The target is an HMA domain-containing protein from Dyella.

Target sequence: MRLYTRVLIAAKPETYSQAETDELRSTIASAPGIEEIASVSKHFKGGYDVVVQLTEDSVESFLGFLWKAGYRSAI

Starting nanobody binder, numbered sequentially along the chain: QVQLQESGGGLVQAGGSLRLSCAASGSISGIKSMGWYRQAPGKEREFVATIFRSGIAFYADSVKGRFTISRDNAKNTVYLQMNSLKPEDTAVYYCAVSSRYTTLIEEDIDYWGQGTQVTVSS

This is the structural model for those sequences.
Amino acid sequence: MRLYTRVLIAAKPETYSQAETDELRSTIASAPGIEEIASVSKHFKGGYDVVVQLTEDSVESFLGFLWKAGYRSAI
Amino acid sequence: QVQLQESGGGLVQAGGSLRLSCAASGSISGIKSMGWYRQAPGKEREFVATIFRSGIAFYADSVKGRFTISRDNAKNTVYLQMNSLKPEDTAVYYCAVSSRYTTLIEEDIDYWGQGTQVTVSS
């Protein structure tokens, strides 16, 4: 079952740049199980609030992929 | 509410091993992440390891290869097997649980244990 899922991804406090956003989008696009990146926006506590389309049983492995790429995240 | 009961801490010589346990009780059906943090005197609390419901696990670089996290979902219990212990592993170890899958910092943690002391002598 495919779901739109909100992912909080950590970044430096007070930073939000197009270069960081582009790098993040590229990283997510290469992850297995990602069908779509619906949105990427700044989270008010810092970092990124990202909406992706993925299957429910891909959630844990997706966060594992982000970890290996250097991103801490939560769903 | 969730209650956490830690056990397994103690004093051990460098190179030794300890196994920490943490059993969760109460409103436990929503727990997705279980893990361990530690705090040494004069330092900020730091991430040690976390494990997701499926068994996928994550480790801080300082413990990778020496520590193994595991969980028993039926008992809602998380374990930390600590091998090849070093004096720098000396800290209070805190059990931590979250209703989210998280590899973030402690701000995502919903409940904390009271902590168990691990002391590694040289």

Nothing here rests on measurement: every structure and every effect on binding is a prediction.

## Trial 1

Q: How is predicted binding affected by T50L?

A: Positively. Neither threonine nor leucine at this CDR2 position touches the target steadily, though the binder's I56 gains contact with target S61. The benefit may be indirect, with the larger, greasier leucine supporting its neighbours. T50L enters the parent sequence, the best design so far, on which each trial builds.

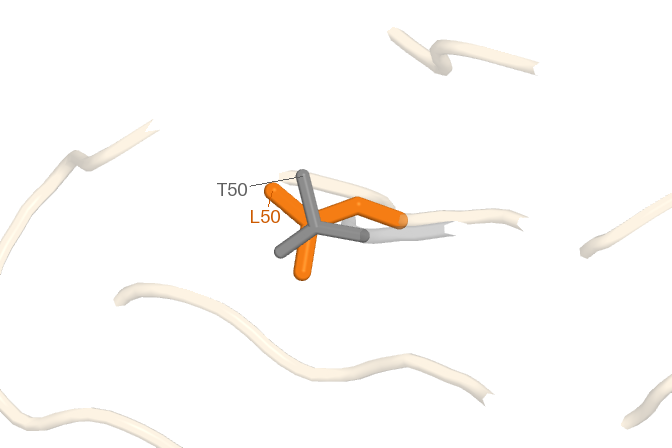
T50L, with no target residue near enough to draw; close-ups show old side chains in gray, new ones in orange and target residues in blue. Each close-up shows one of several predicted models, with close polar atoms joined by dashes; the text goes by what most predictions agree on, which may be fewer bonds.

## Trial 2

Q: What happens to predicted affinity when R53E+Y101I is introduced?

A: It holds about steady. In CDR3, isoleucine loses the tyrosine's hydrogen bond to target E60 but still packs there, trades target V59 for L63, and keeps the backbone pairing with target I75. In CDR2, E53 puts a negative charge near that same E60. A new hydrogen bond from binder R100 to the target's I75 backbone may offset these costs. The parent sequence stays.

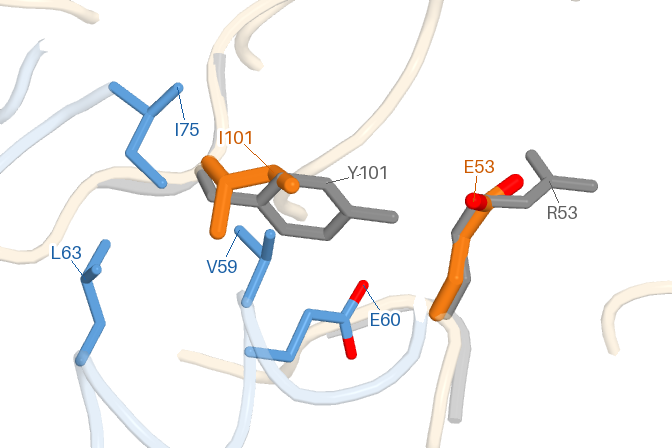
R53E+Y101I beside target V59, E60, L63 and I75.

## Trial 3

Q: Briefly: F52K+L104F and predicted binding?

A: Greatly impaired, with no reliable pose. In the parent sequence, F52 rests on target E60 and L63, and L104 on target L8 and R72 through A74. Lysine may be a poor substitute for a packing ring, or phenylalanine too bulky at 104; the trial cannot separate them. Neither is kept.

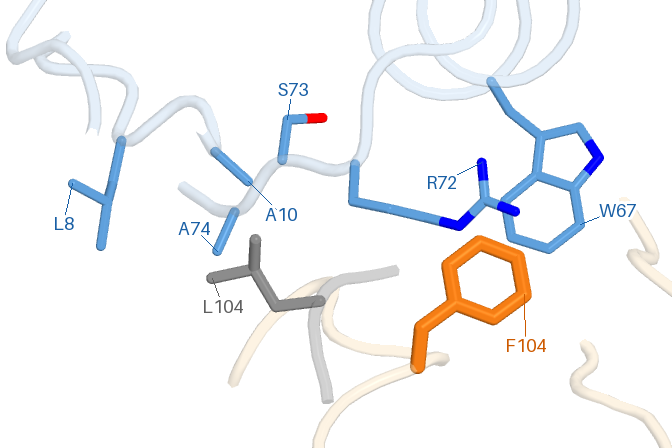
L104F overlaid on the earlier pose, near target L8, A10, W67 and R72 through A74.

## Trial 4

Q: How does I56D+F58N+Y101V affect modelled binding?

A: Very negatively, leaving the binder without a confident placement. The changes disturb I56 on target E60 and S61, F58 on target G64 and W67, and Y101 on target V59 and E60. Lost hydrophobic surface and an aspartate near the acidic E60 are plausible causes. All three are dropped.

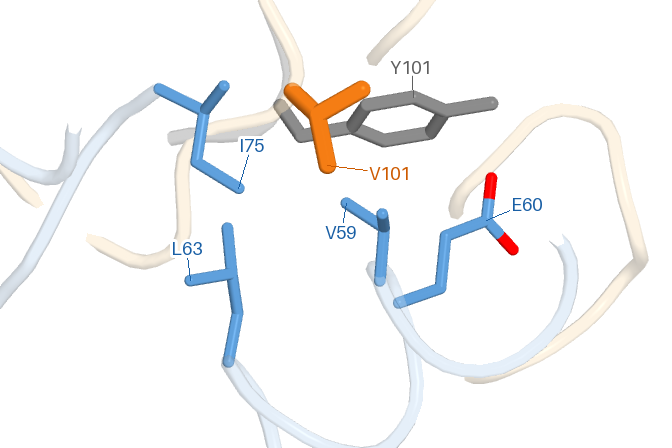
Y101V with target V59, E60, L63 and I75.

## Trial 5

Q: What happens to computed affinity with S29F+Y101R?

A: It rises. The pose shifts, and R101 leaves the tyrosine's site on target V59 and E60 to lie against target L8, A74 and I75, despite the like charge of target R6 nearby. Binder T102 takes over the backbone pairing with I75 and packs on target L63, while binder T103 exchanges target W67 for A74.

Position 29, in CDR1, has no steady contact before or after. The reseated CDR3 may explain the gain, but neither change is tested alone. Both join the parent sequence.

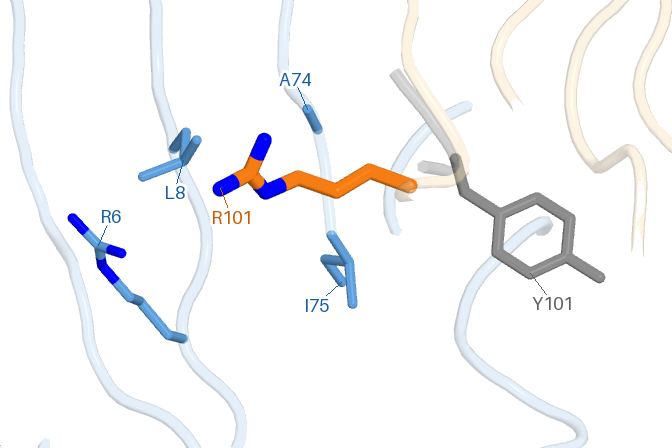
Y101R near target R6, L8, A74 and I75, with the old binder overlaid on the new pose.

## Trial 6

Q: In short: R101L+I105F and expected binding?

A: Impaired. In the parent sequence, CDR3's I105 nestles among target L8, A10 and R72 through A74, whereas phenylalanine finds no lasting contact. As the pose shifts, L101 moves to target E60 and takes the I75 backbone pairing from binder T102. Vacating the patch around A10 probably contributes. The pair is discarded.

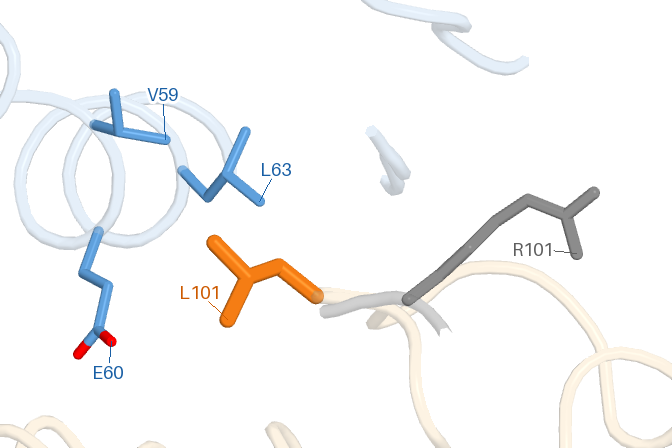
R101L near target V59, E60 and L63, with the old binder overlaid on the new pose.

## Trial 7

Q: How is predicted binding affected by L104S+I105D?

A: Very negatively. S104 still touches target W67 but lacks the leucine's backbone pairing with target S73. D105 loses the isoleucine's contacts, and binder R101 leaves target L8 as the pose shifts. A charged group seems ill suited to the partly hydrophobic patch that I105 covers. Neither change is kept.

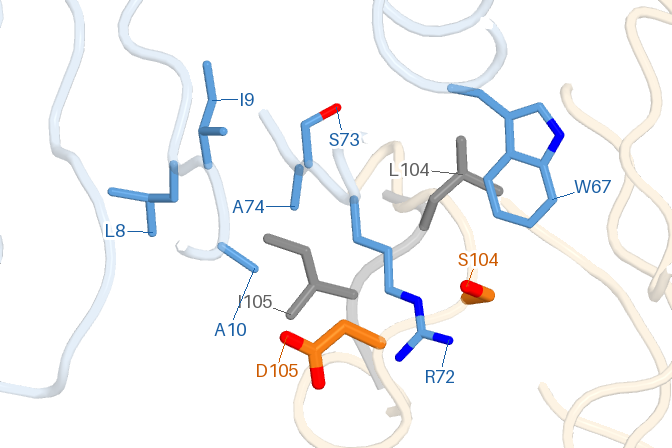
L104S+I105D near target L8 through A10, W67 and R72 through A74.

## Trial 8

Q: What happens to modelled affinity when T103V+I105T is introduced?

A: It falls. In a shifted pose, V103 packs against target W67 instead of A74 and pairs with the target's S73 backbone. T105 is branched like isoleucine, but smaller and polar, and holds no steady contact. The gains at 103 apparently cannot cover the losses, so the parent sequence stands.

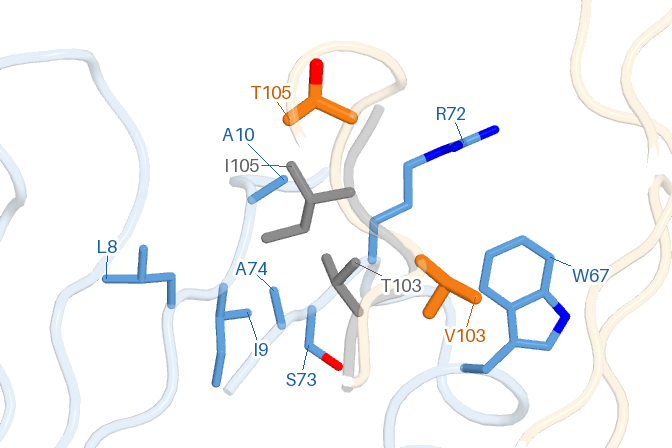
T103V+I105T near target L8 through A10, W67 and R72 through A74.

## Trial 9

Q: Briefly: R101S and computed binding?

A: Severely impaired, and no dependable pose emerges. This lone change removes the arginine's packing on target L8, A74 and I75. It also removes the like charge near target R6, but any relief is evidently outweighed. Serine is probably too small to hold this part of CDR3 in place. R101 stays.

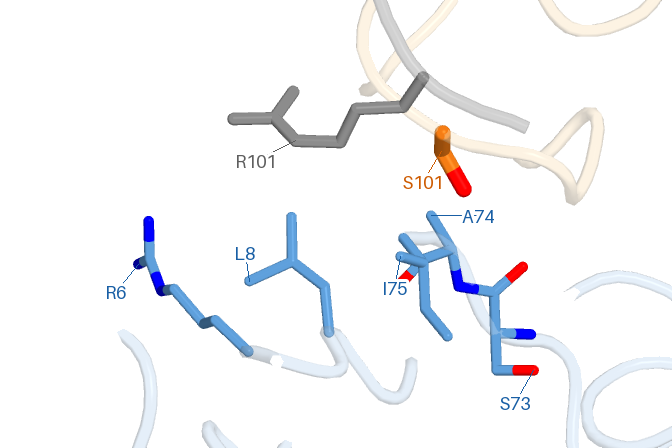
R101S overlaid on the earlier pose, near target R6, L8 and S73 through I75.

## Trial 10

Q: How does R53K+S54R+T102Q affect expected binding?

A: Very negatively. In the parent sequence, the R53 backbone and both the backbone and side chain of S54 hydrogen-bond to target E60. K53 loses contact, and R54 merely packs there, forming no salt bridge. Q102 keeps the backbone pairing with target I75 but leaves target L63. Well-placed hydrogen bonds may suit E60 better than added positive charge. All are dropped.

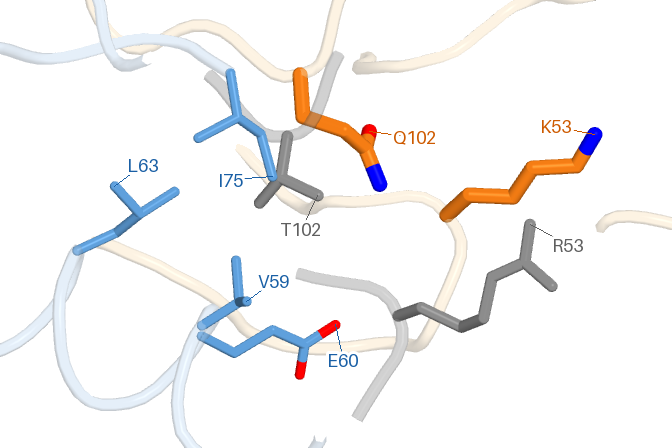
R53K and T102Q with target V59, E60, L63 and I75.

## Trial 11

Q: What happens to predicted affinity with T102I+I105E?

A: It falls sharply. I102 touches target A74 but gives up target L63 and the backbone pairing with target I75. E105, like aspartate before it, holds no steady contact. The shifted pose lets binder R101 form a salt bridge with target E60, which seemingly cannot repay the lost anchors. Neither change is kept.

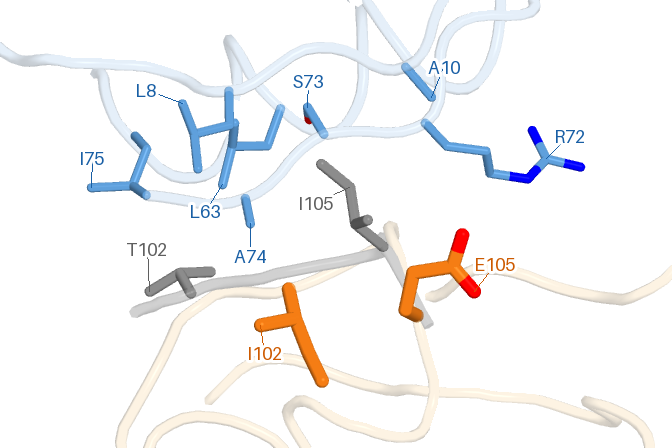
T102I+I105E near target L8, A10, L63 and R72 through I75.

## Trial 12

Q: In short: S33T+F58A+S99L and modelled binding?

A: Improved. In CDR2, A58 loses the phenylalanine's contact with target G64 but still touches target W67, and binder L50 now reaches W67 too. Removing the ring may let the tryptophan settle closer. Binder T102 gains target V59, although binder R101 and I105 leave target L8.

Positions 33 in CDR1 and 99 in CDR3 make no steady contact before or after, so any contribution is presumably indirect. Credit cannot be divided, and all three enter the parent sequence.

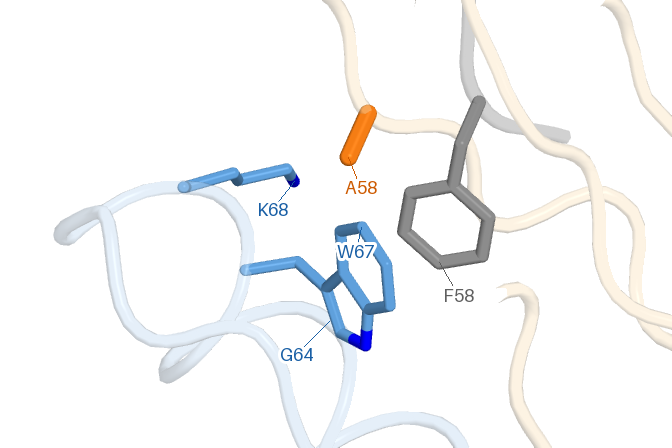
F58A beside target G64, W67 and K68.

## Trial 13

Q: How is computed binding affected by T33A+L50T+I109V?

A: Very negatively; the complex has no trustworthy pose. Of the three residues replaced, only L50 steadily touches the target, at W67. Losing that hydrophobic contact is a likely cause, though trimming T33 and CDR3's I109 could also unsettle the loops. The parent sequence is unchanged.

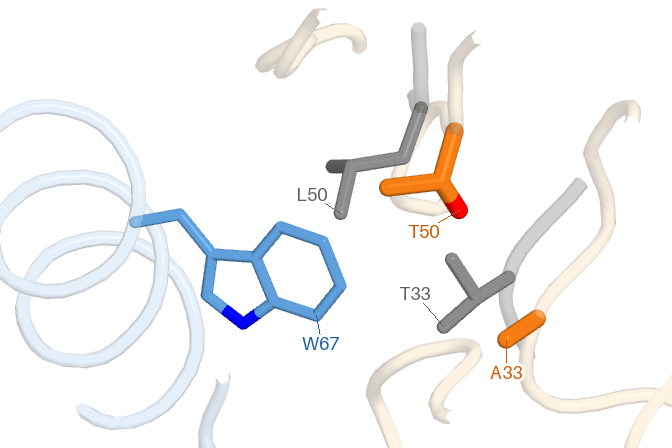
T33A and L50T with target W67.

## Trial 14

Q: What happens to expected affinity when L50T+R101Y+I105L is introduced?

A: It drops steeply. T50 fails to reach target W67, and Y101 returns to target V59 and E60 in a shifted pose. L105 only grazes target A10 and A74, where isoleucine packs on target A10, W67, R72 and S73. The binder's framework residue F47 also loses R72. Several supports go together, and no change is kept.

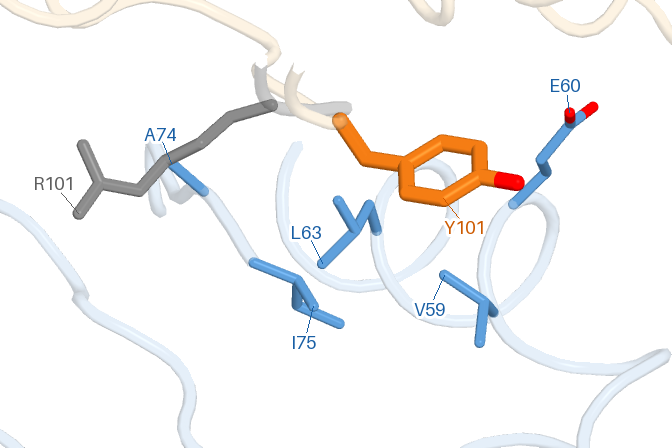
R101Y with target V59, E60, L63, A74 and I75.

## Trial 15

Q: Briefly: F52Y+S54N+D108E and predicted binding?

A: Greatly impaired, with no convincing pose. The changes look conservative, but F52 packs on target E60 and L63, and S54 hydrogen-bonds to E60. CDR3's D108 only brushes target L8 and A74, making the two CDR2 changes the likelier culprits. All are discarded.

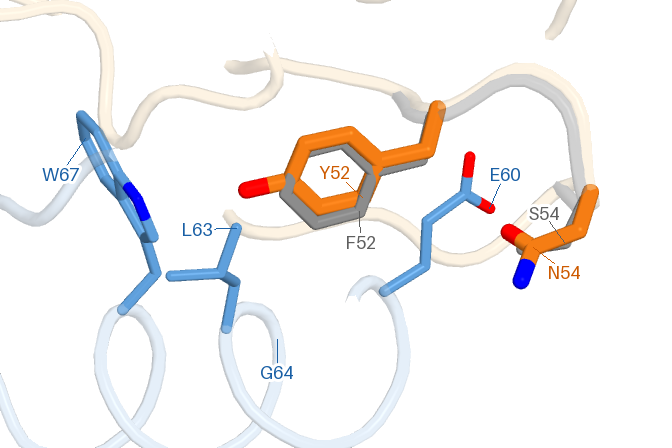
F52Y and S54N overlaid on the earlier pose, near target E60, L63, G64 and W67.

## Trial 16

Q: How does F52Y alone affect modelled binding?

A: Very negatively. The binder adopts a different pose, with Y52 against target E20 and E23 instead of E60 and L63. The only addition is a hydroxyl, which suggests the original site has no room or partner for a polar tip. This change could suffice to explain the previous trial. F52 stays.

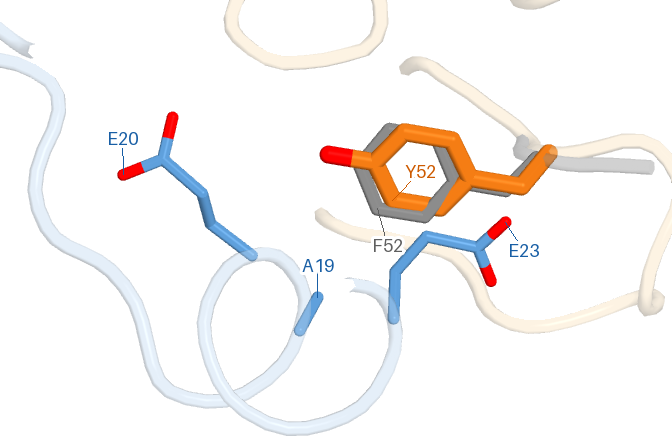
F52Y near target A19, E20 and E23, with the old binder overlaid on the new pose.

## Trial 17

Q: What happens to computed affinity with T33P+A58L+I105L?

A: It falls a long way. L58 touches target G64 and W67, but binder L50 loses W67, perhaps crowded out. L105 contacts target R72 through A74 yet misses A10 and W67. P33 has no steady contact, though proline could distort the binder's backbone. None is carried forward.

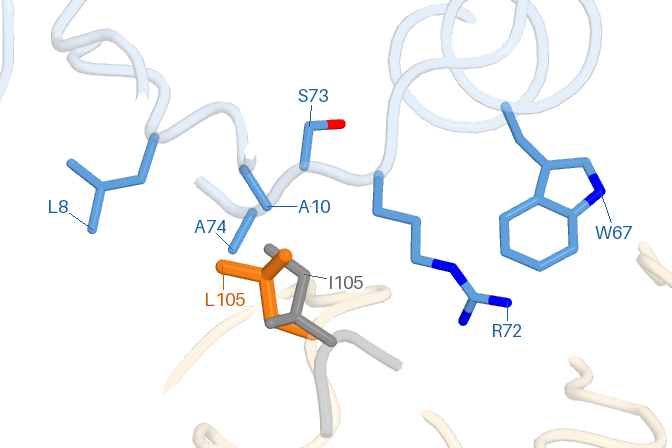
I105L near target L8, A10, W67 and R72 through A74.

## Trial 18

Q: In short: L50F+L104T+I105T and expected binding?

A: Heavily impaired. F50 keeps contact with target W67, but T104 moves from W67 to target R72 and S73, and T105 makes no steady contact. The pose shifts, and binder R101 trades target I75 for contacts that include a salt bridge with target E56. Replacing two hydrophobic CDR3 residues with polar ones probably costs more than this returns. The parent sequence stands.

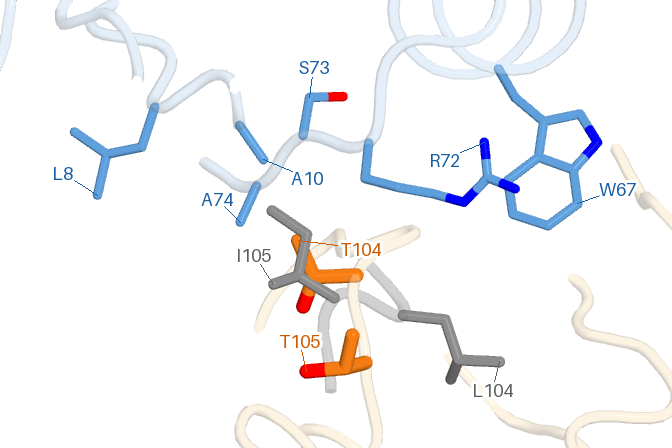
L104T+I105T near target L8, A10, W67 and R72 through A74.

## The final design

The best design comes from trial 12 and carries S29F+S33T+T50L+F58A+S99L+Y101R. It is predicted to bind far better than the start, with a confidently modelled interface.

Final sequence: QVQLQESGGGLVQAGGSLRLSCAASGSIFGIKTMGWYRQAPGKEREFVALIFRSGIAAYADSVKGRFTISRDNAKNTVYLQMNSLKPEDTAVYYCAVSLRRTTLIEEDIDYWGQGTQVTVSS

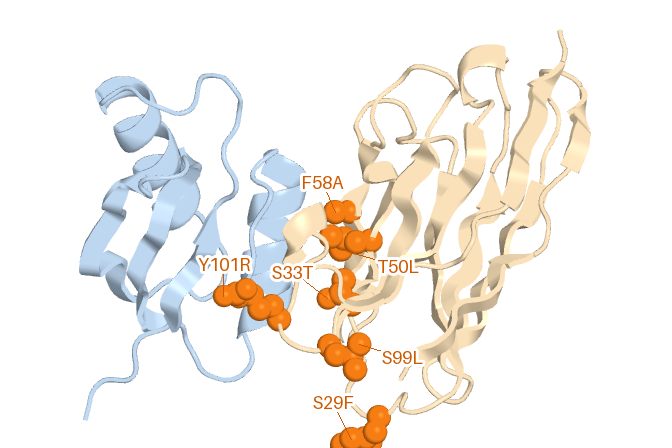
The final complex, with the target pale blue, the binder pale orange and side chains that differ from the start as orange spheres.

## What the target wants

The predictions favor hydrophobic cover for target W67, supplied by binder F47, L50, A58, L104 and I105. Leucine suits 50, and a small residue at 58 may leave it room. Around target E60 and L63, they favor phenylalanine at binder 52, hydrogen bonds from the R53 backbone and S54, and packing from I56.

Along the target's S73 to I75 stretch, they favor a long arginine at binder 101, with T102 and T103 hydrogen-bonding to the target's backbone. Binder 105 appears to need isoleucine: every replacement fares worse, though always alongside other changes.

The clearest things to avoid are tyrosine at binder 52 and serine at 101, each very damaging to predicted binding on its own. Combined changes also argue against polar or charged residues at 104 and 105, and against giving up packing for a salt bridge.